An antibody on a charged, loop-rich face: questions and answers

The binder covers one face of its target, where loops and short helical stretches bring acidic side chains together with glycine, proline and aromatic residues. The target is a DUF2442 domain-containing protein from Caldilineaceae; the binder is an antibody Fv, a heavy-chain and a light-chain variable domain. Every structure and every verdict on binding here is computed, not measured.

Target sequence: MLLHVTSVEVLDDFRLYVHFNNGEAGIADLMPELYGEVFEPLRNPDLFRKVYLTSRTIEWPNGADFAPEYLLSLVQNQEQVKA
Starting binder: VH: EVQLVQSGPELKKPGASVKVSCKASGYIFTHHGINWVRQAPGQGLEWMGWIKAHSGKPTYADDFKGRFVFSLDTSVSTAYLQISSLKAEDTAVYYCERRGKPDNWGQGTLVTVSS VL: DIQVTQSPSSLSASVGDRVTITCITSTDIINAANWYQQKPGKVPKLLISGASRLEPGVPSRFSGSGSGTDFTLTISSLQPEDVATYYCLQSFTKERTFGQGTKVEIK

Computed backbone of the complex, before any changes:
Amino acid sequence: MLLHVTSVEVLDDFRLYVHFNNGEAGIADLMPELYGEVFEPLRNPDLFRKVYLTSRTIEWPNGADFAPEYLLSLVQNQEQVKA
Amino acid sequence: EVQLVQSGPELKKPGASVKVSCKASGYIFTHHGINWVRQAPGQGLEWMGWIKAHSGKPTYADDFKGRFVFSLDTSVSTAYLQISSLKAEDTAVYYCERRGKPDNWGQGTLVTVSS
Amino acid sequence: DIQVTQSPSSLSASVGDRVTITCITSTDIINAANWYQQKPGKVPKLLISGASRLEPGVPSRFSGSGSGTDFTLTISSLQPEDVATYYCLQSFTKERTFGQGTKVEIK
């Protein structure tokens, strides 16, 4: 089954709660990712909140997105750190 | 280290086609998109568009909708730019760029179109 | 379609001078302005993202400022190695737009 994001909820402090079609879900902390030409604009909370779901992943109005596999790795890595 | 290595210079006649390759290494190819940027001799940079590596979905600037096609082969971590029905005005250096941390540019591919 | 206009189109200054380049956009882009440097015969290099964030390895004499429609790249003390063409790029929309470029030379 091809991995994709099934839902996204915007949290405080540049975090998202995401669900995947494989049953995984959790928090992706995106603050470390928000730099460079693509992502620096998203450090504005008003732009960050405009995230939306596409057929495979999440996207912002300026075209920024993440591969679903990368988002899942962020969720899993954060979970391992807390454990 | 991240590297983008482009195919060599091309000399073409009007009406022909060309396919420029951009082979990526040093990162997970599907995690970053690839921009294409054109620079005609003595001129400024033009953003042509980008392609999402995880989906193969392209976005083209208005001036590049038509004869310009972006594609990928993820099995060899390579992005392609194909230009059909070449015109003399297509003579330029074509760059691929990986957007990300940090940005990385290919060395450029000179395409020369002359009769 | 967001138009991006740089000024001046070229300038000549002495080593040690303060150099200022401006970028004006046709639409409010908040902070989604970026500055690229292209030295003669070289590939472009991102200097500044998000209007003001210096990219790693960029000398501290470079700075960016502005928001909305007016953006500025400043070189506090021009050095010989700063001879280049500088481009601003808006990244507020999916379809990016480069400015026409500003050529900087040493007189």
């Amino acid at each position: 089954m091809l991995l994709h994001v099934t839902s996204v909820e915007v949290l405080d402090d540049f975090r998202l709660y995401v669900h995947f079609n494989n049953g995984e879900a959790g928090i992706a902390d995106l603050m470390p990712e928000l730099y460079g030409e693509v992502f620096e604009p998203l450090r504005n909370p008003d732009l960050f909140r405009k995230v939306y779901l596409t057929s495979r992943t999440i996207e912002w109005p300026n075209g920024a997105d993440f591969a679903p596999e990368y988002l899942l790795s962020l969720v899993q890595n954060q979970e391992q750190v807390k454990a | 280290e991240v590297q983008l290595v482009q195919s060599g210079p091309e000399l073409k006649k009007p009406g022909a086609s060309v396919k420029v390759s951009c082979k990526a290494s040093g990162y997970i190819f599907t995690h970053h998109g690839i921009n294409w940027v054109r620079q005609a001799p003595g001129q400024g940079l033009e953003w042509m568009g980008w392609i999402k590596a995880h989906s193969g979905k392209p976005t083209y600037a208005d001036d590049f909708k038509g004869r310009f096609v972006f594609s990928l082969d993820t099995s060899v971590s390579t992005a392609y730019l194909q230009i059909s029905s070449l015109k003399a005005e297509d003579t330029a250096v074509y760059y691929c760029e990986r957007r990300g941390k940090p940005d990385n540019w290919g060395q450029g591919t000179l395409v020369t179109v002359s009769s | 379609d967001i138009q991006v206009t740089q000024s001046p189109s070229s300038l000549s200054a002495s080593v040690g001078d303060r150099v200022t380049i401006t970028c004006i956009t046709s639409t409010d882009i908040i902070n989604a302005a970026n500055w690229y440097q292209q030295k003669p015969g070289k590939v472009p290099k991102l200097l500044i993202s998000g209007a003001s964030r210096l990219e790693p390895g960029v000398p501290s004499r470079f700075s960016g400022s502005g928001s909305g429609t007016d953006f500025t790249l400043t070189i506090s003390s021009l050095q010989p190695e700063d001879v280049a063409t500088y481009y601003c790029l808006q990244s507020f929309t999916k379809e990016r737009t480069f400015g026409q470029g500003t050529k900087v030379e040493i007189k």

Numbering simply counts along each chain. At the start, heavy-chain Lys101 and Arg99 are modelled in salt bridges with target Glu33 and Glu37, and heavy-chain Lys52 with target Glu59 and Asp65. Light-chain Arg53 pairs with target Glu40, Lys94 with Glu59, and Arg96 with Glu37. Each mutant is compared with the incumbent, the best design so far, which is first the starting binder.

1. Say we engineer heavy-chain Gly100 to Met into the binder. Gain, loss, or no real change in binding? Gly100 sits in CDR-H3 and makes no steady contact with the target.
Prediction: Loss, and a large one; the incumbent stays. The model cannot place Met100 reliably, so its contacts cannot be read. A likely reason is size: a long side chain now has to fit where there was none.

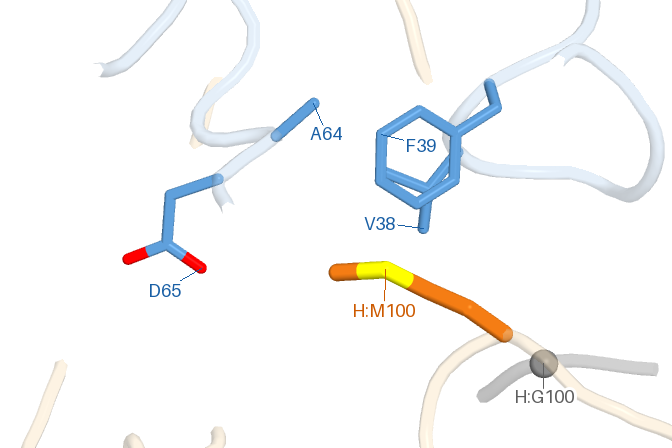
Close-up of heavy-chain Gly100 to Met, with the old side chain gray, the new one orange and target Val38, Phe39, Ala64 and Asp65 blue. In every panel, a dashed line is a polar contact in that particular model; the description keeps to bonds found in a majority of the models.

2. Does heavy-chain Lys101 to His strengthen the binding of the binder to the target? Lys101, in CDR-H3, packs against target Glu33 and Tyr35, forms a salt bridge with Glu33 and hydrogen-bonds to Tyr35.
Prediction: No, binding gets much weaker, and the incumbent stays. No trustworthy position emerges for His101. Histidine is shorter and mostly uncharged at neutral pH, so it probably answers Glu33 poorly.

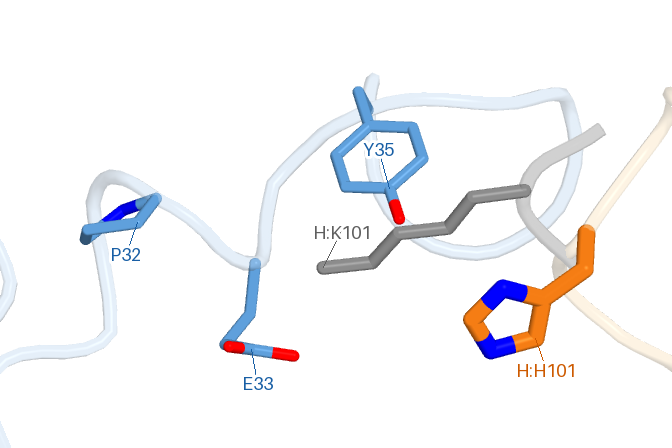
Close-up of heavy-chain Lys101 to His, with target Pro32, Glu33 and Tyr35.

3. With light-chain Ser49 to Arg and Phe92 to Trp together, is binding to the target tightened or loosened? Ser49, a framework residue, packs on target Gly36. Phe92, in CDR-L3, only grazes target Leu47 and Asn62.
Prediction: Loosened, by a wide margin; the incumbent stays. Neither new side chain is placed with confidence. Both mutations add bulk, which may be the trouble, but the pair cannot show which one matters.

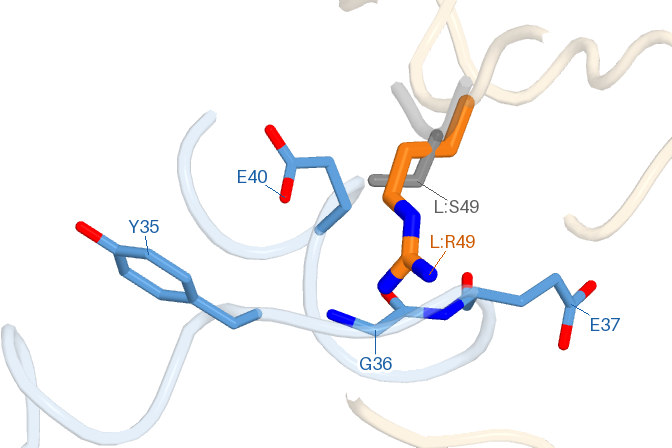
Close-up of light-chain Ser49 to Arg, with target Tyr35, Gly36, Glu37 and Glu40.

4. I'm deciding whether to order the heavy-chain Lys101 to Arg variant of this binder. Does it bind the target better or worse than the running best? The lysine is the one already seen pairing with target Glu33 and touching Tyr35.
Prediction: Neither, it's about the same, so the incumbent stays. Arg101 is modelled packing on Tyr35 without the salt bridge, while heavy-chain His54 gains packing on target Pro68. Arginine keeps the positive charge that histidine mostly lacks, which may be why it is tolerated.

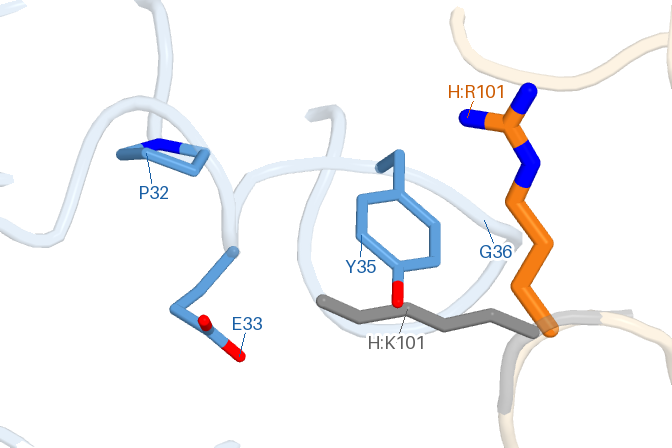
Close-up of heavy-chain Lys101 to Arg, with target Pro32, Glu33, Tyr35 and Gly36.

5. I hope you don't mind my asking, but does heavy-chain Thr30 to Asp reduce how well the binder holds onto the target? Thr30, in CDR-H1, has only a marginal contact with target Ala67.
Prediction: Yes, the hold is reduced; the incumbent stays. Asp30 lies near target Glu69, and two negative charges probably repel. The salt bridge between heavy-chain Arg99 and target Glu37 also disappears from the model.

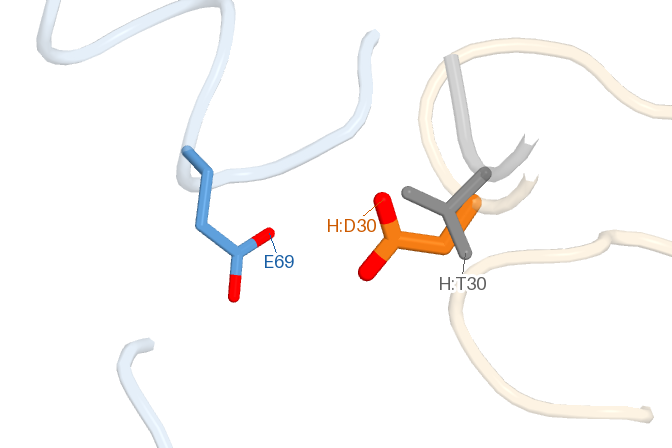
Close-up of heavy-chain Thr30 to Asp, with target Glu69.

6. Say we engineer heavy-chain His31 to Phe and light-chain Ser91 to Arg into the binder. Gain, loss, or no real change? His31, in CDR-H1, packs on target Tyr70. Ser91, in CDR-L3, packs on target Glu37, and its side chain hydrogen-bonds to that residue's backbone; Ser91's own backbone hydrogen-bonds to target Asn62.
Prediction: Loss, and a large one; the incumbent stays. Neither replacement has a dependable position. Arginine is far larger than serine and may not fit, though the pairing leaves the blame unsettled.

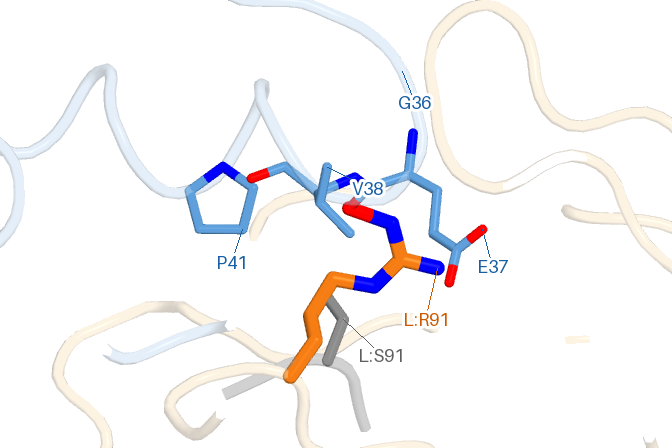
Close-up of light-chain Ser91 to Arg, with target Gly36, Glu37, Val38 and Pro41.

7. Does light-chain Gly50 to Val strengthen the binding of the binder to the target? Gly50, in CDR-L2, makes only slight contact with target Glu40.
Prediction: No, binding gets much weaker, and the incumbent stays. The model gives Val50 no reliable placement. The branched side chain probably needs room that glycine leaves filled by nothing of its own.

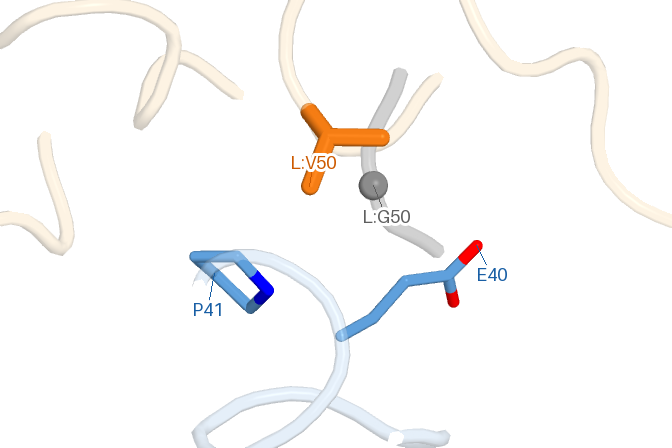
Close-up of light-chain Gly50 to Val, with target Glu40 and Pro41.

8. With light-chain Ser49 to His and Leu89 to His, is binding tightened or loosened? Ser49 packs on target Gly36; Leu89, in CDR-L3, packs on target Glu37.
Prediction: Loosened, and heavily; the incumbent stays. Neither histidine is confidently positioned. One swap adds bulk and the other replaces a greasy side chain with a polar one; either could hurt, and nothing here separates them.

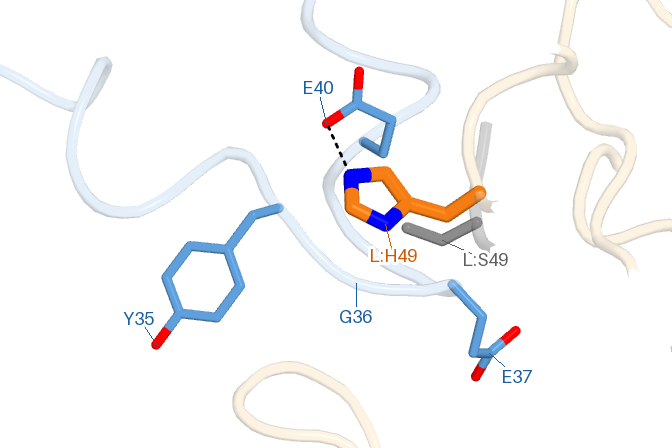
Close-up of light-chain Ser49 to His, with target Tyr35, Gly36, Glu37 and Glu40.

9. I'm deciding whether to order the variant with heavy-chain His31 to Phe, Arg99 to Asp and Lys101 to Gly. Is it better or worse than the running best? His31 packs on target Tyr70, Arg99 pairs with Glu37 and packs on Val38, and Lys101 engages Glu33 and Tyr35.
Prediction: Worse; binding drops, and the incumbent stays. Phe31 still packs on Tyr70, and Asp99 keeps Val38 but sits near like-charged Glu37. Gly101 hardly reaches the target. Losing two positive charges on an acidic face is a plausible cause, but the three mutations cannot be told apart.

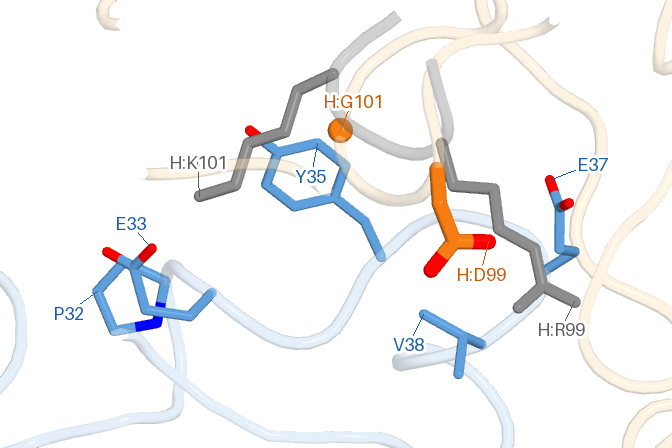
Close-up of heavy-chain Arg99 to Asp and Lys101 to Gly, with target Pro32, Glu33, Tyr35, Glu37 and Val38.

10. I hope you don't mind my asking, but do light-chain Ser49 to Tyr and Glu55 to Tyr reduce how well the binder holds on? Ser49 packs on target Gly36, and Glu55, in CDR-L2, touches the same glycine lightly.
Prediction: Yes, the hold is reduced; the incumbent stays. Tyr49 actually packs on more of the target, reaching Tyr35, Gly36 and Glu40, while Tyr55 has no steady contact. The heavy-chain Arg99 salt bridge with Glu37 is lost. The contacts do not settle why the mutant falls behind.

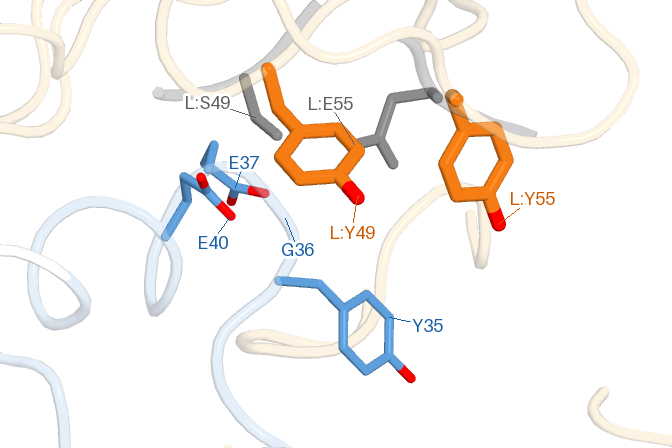
Close-up of light-chain Ser49 to Tyr and Glu55 to Tyr, with target Tyr35, Gly36, Glu37 and Glu40.

11. Say we engineer light-chain Gly50 to Ala into the binder. Gain, loss, or no real change? As before, the glycine only brushes target Glu40.
Prediction: Loss; the incumbent stays. Ala50 and neighboring Ser49 now pack on Glu40, but heavy-chain Arg99 loses its contacts with Glu37 and Val38, and heavy-chain Lys52 loses a hydrogen bond to the backbone of Gly63. Even a small side chain here seems to disturb the fit.

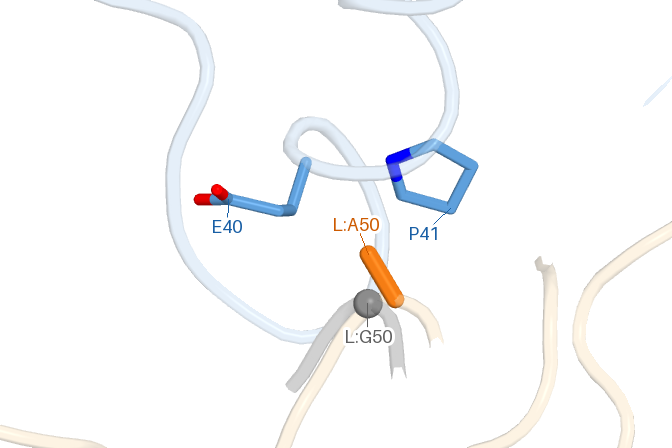
Close-up of light-chain Gly50 to Ala, with target Glu40 and Pro41.

12. Does heavy-chain Arg99 to Glu strengthen the binding of the binder to the target? Arg99, in CDR-H3, forms a salt bridge with target Glu37 and packs on Val38.
Prediction: Yes, it strengthens binding, and this mutant becomes the incumbent, carrying Glu99 forward. Glu99 still packs on Val38 but lies near like-charged Glu37, which ought to be unfavorable. Heavy-chain His54 gains packing on Pro68, yet the contacts do not really explain the gain.

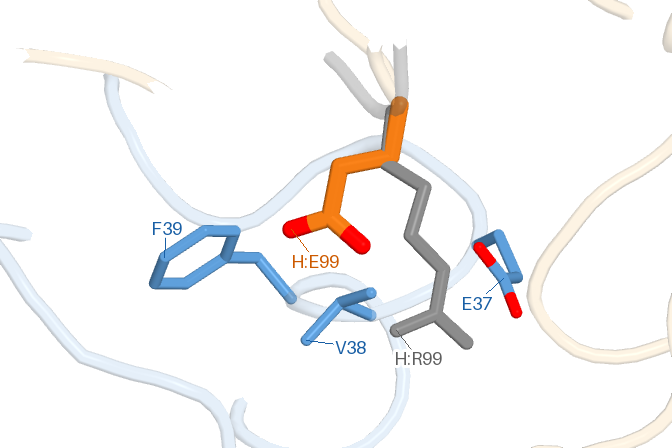
Close-up of heavy-chain Arg99 to Glu, with target Glu37, Val38 and Phe39.

13. With light-chain Leu89 to Met, Ser91 to Arg and Lys94 to Asn, is binding tightened or loosened? All three lie in CDR-L3. Leu89 packs on target Glu37; Ser91 contacts Glu37 and Asn62; Lys94 pairs with Glu59, hydrogen-bonds to Tyr52 and packs on Asn62 and Gly63.
Prediction: Loosened, by a wide margin; the incumbent stays. None of the new side chains is placed reliably. Bulk at 91 and the lost positive charge at 94 are both suspects, with no way to choose.

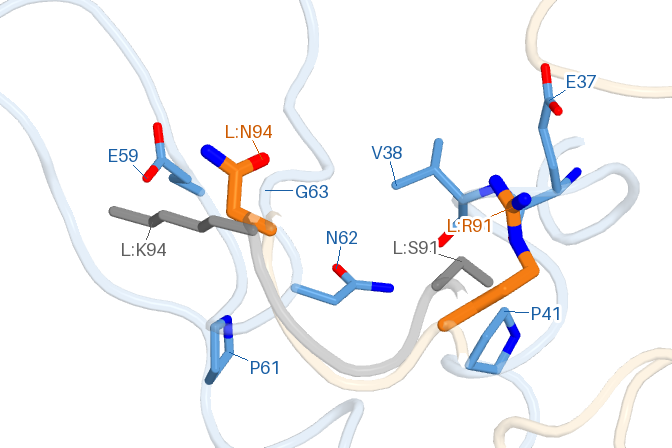
Close-up of light-chain Ser91 to Arg and Lys94 to Asn, with target Glu37, Val38, Pro41, Glu59, Pro61, Asn62 and Gly63.

14. I'm deciding whether to order heavy-chain Gly100 to Met again, now alongside Glu99. Better or worse than the running best? Gly100 still has no steady target contact.
Prediction: Worse; binding drops, and the incumbent stays. Met100 finds no steady contact either. Glu99 loses its packing on Val38, and Lys101 loses a hydrogen bond to the backbone of Glu33, although light-chain Ile30 gains packing on Leu47. The added bulk probably disturbs its neighbors.

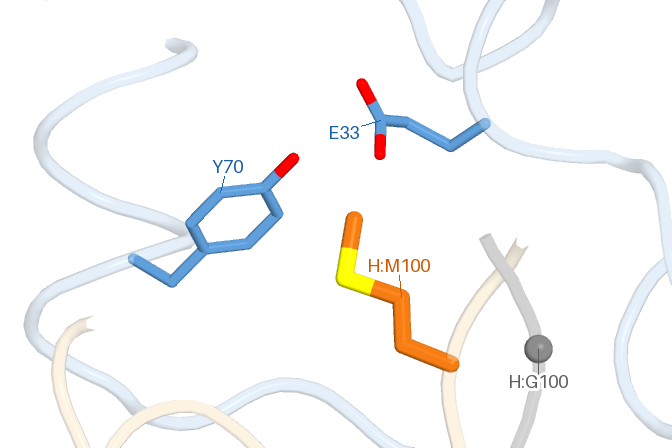
Close-up of heavy-chain Gly100 to Met beside Glu99, with target Glu33 and Tyr70.

15. I hope you don't mind my asking, but do heavy-chain His54 to Tyr, light-chain Ile30 to Leu and light-chain Ser91 to Ala reduce the hold on the target? His54, in CDR-H2, hydrogen-bonds to Asp65, packs on Ala67 and Pro68, and uses its backbone to reach Arg56. Ile30, in CDR-L1, merely grazes Asn44. Ser91 contacts Glu37 and Asn62.
Prediction: No, the hold becomes firmer; all three mutations carry forward in a new incumbent. Tyr54 keeps the Asp65 hydrogen bond and packs on Thr57, Asp65, Ala67 and Pro68. Leu30 remains peripheral. Ala91 keeps its backbone bond to Asn62 but loses Glu37. Tyrosine's larger aromatic surface may help, though the trio hides each share.

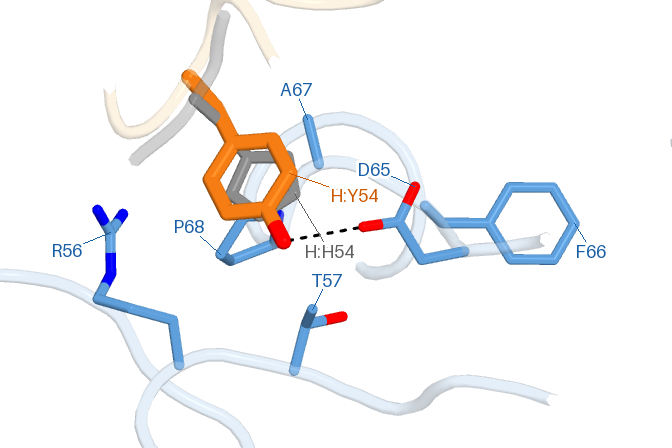
Close-up of heavy-chain His54 to Tyr, with target Arg56, Thr57, Asp65, Phe66, Ala67 and Pro68.

16. Say we engineer heavy-chain His31 to Asn and light-chain Thr93 to Ile into the binder. Gain, loss, or no real change? His31 packs on target Tyr70; Thr93, in CDR-L3, lightly touches Pro61 and Asn62.
Prediction: Gain; both mutations carry forward in the new incumbent. Asn31 still packs on Tyr70, and Ile93 touches the same two residues as lightly as before. The contacts therefore give no reason for the improvement, nor any way to divide it.

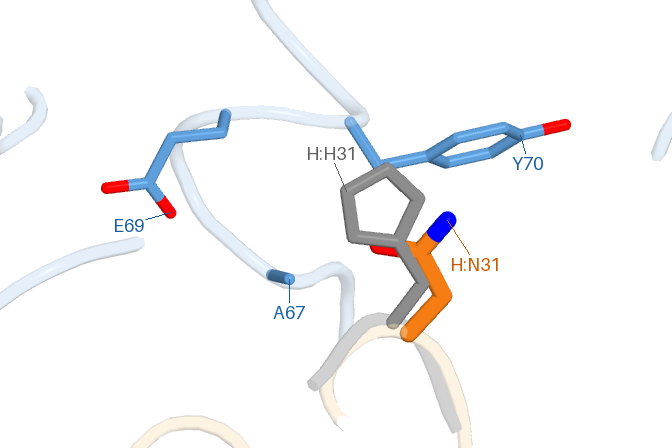
Close-up of heavy-chain His31 to Asn, with target Ala67, Glu69 and Tyr70.

This last mutant is the best design overall, and it is predicted to bind far better than the starting binder. It carries heavy-chain Asn31, Tyr54 and Glu99, and light-chain Leu30, Ala91 and Ile93.

Final binder: VH: EVQLVQSGPELKKPGASVKVSCKASGYIFTNHGINWVRQAPGQGLEWMGWIKAYSGKPTYADDFKGRFVFSLDTSVSTAYLQISSLKAEDTAVYYCEREGKPDNWGQGTLVTVSS VL: DIQVTQSPSSLSASVGDRVTITCITSTDILNAANWYQQKPGKVPKLLISGASRLEPGVPSRFSGSGSGTDFTLTISSLQPEDVATYYCLQAFIKERTFGQGTKVEIK

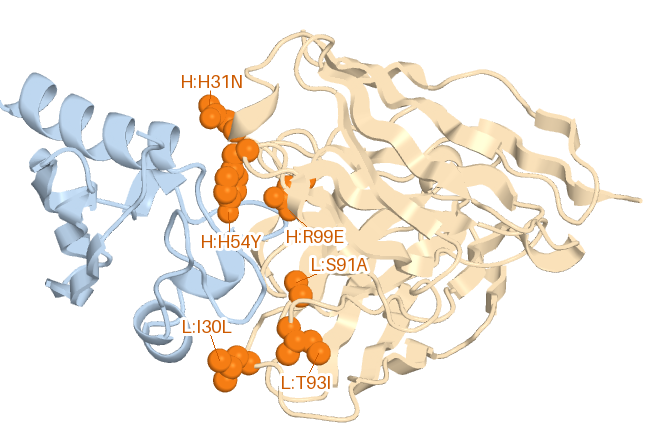
The whole final complex, target pale blue and binder pale orange, with the side chains that differ from the start as orange spheres.

What does this target want from a binder? The predictions favor a positive charge at heavy-chain 101, facing target Glu33: lysine and arginine come out level, histidine far behind. In the final model, heavy-chain Lys52 pairs with Asp65, and light-chain Arg53 and Lys94 pair with Glu40 and Glu59. These look worth keeping, though Lys52 and Arg53 are never varied, and Lys94 only in company. At heavy-chain 54, a tyrosine that packs broadly and hydrogen-bonds to Asp65 is favored, with its own share unproven.

Glycine is favored at heavy-chain 100 and light-chain 50, where every larger residue tried is predicted to weaken binding. Small residues also look safer at light-chain 49 and 91, but the bulky replacements there always come with other mutations. Asparagine at heavy-chain 31 rests on a paired result too.

Avoid a negative charge at heavy-chain 30, near Glu69. Do not stretch that into a ban on acidic residues: Glu99 is predicted to help despite lying near Glu37, for reasons the contacts leave open.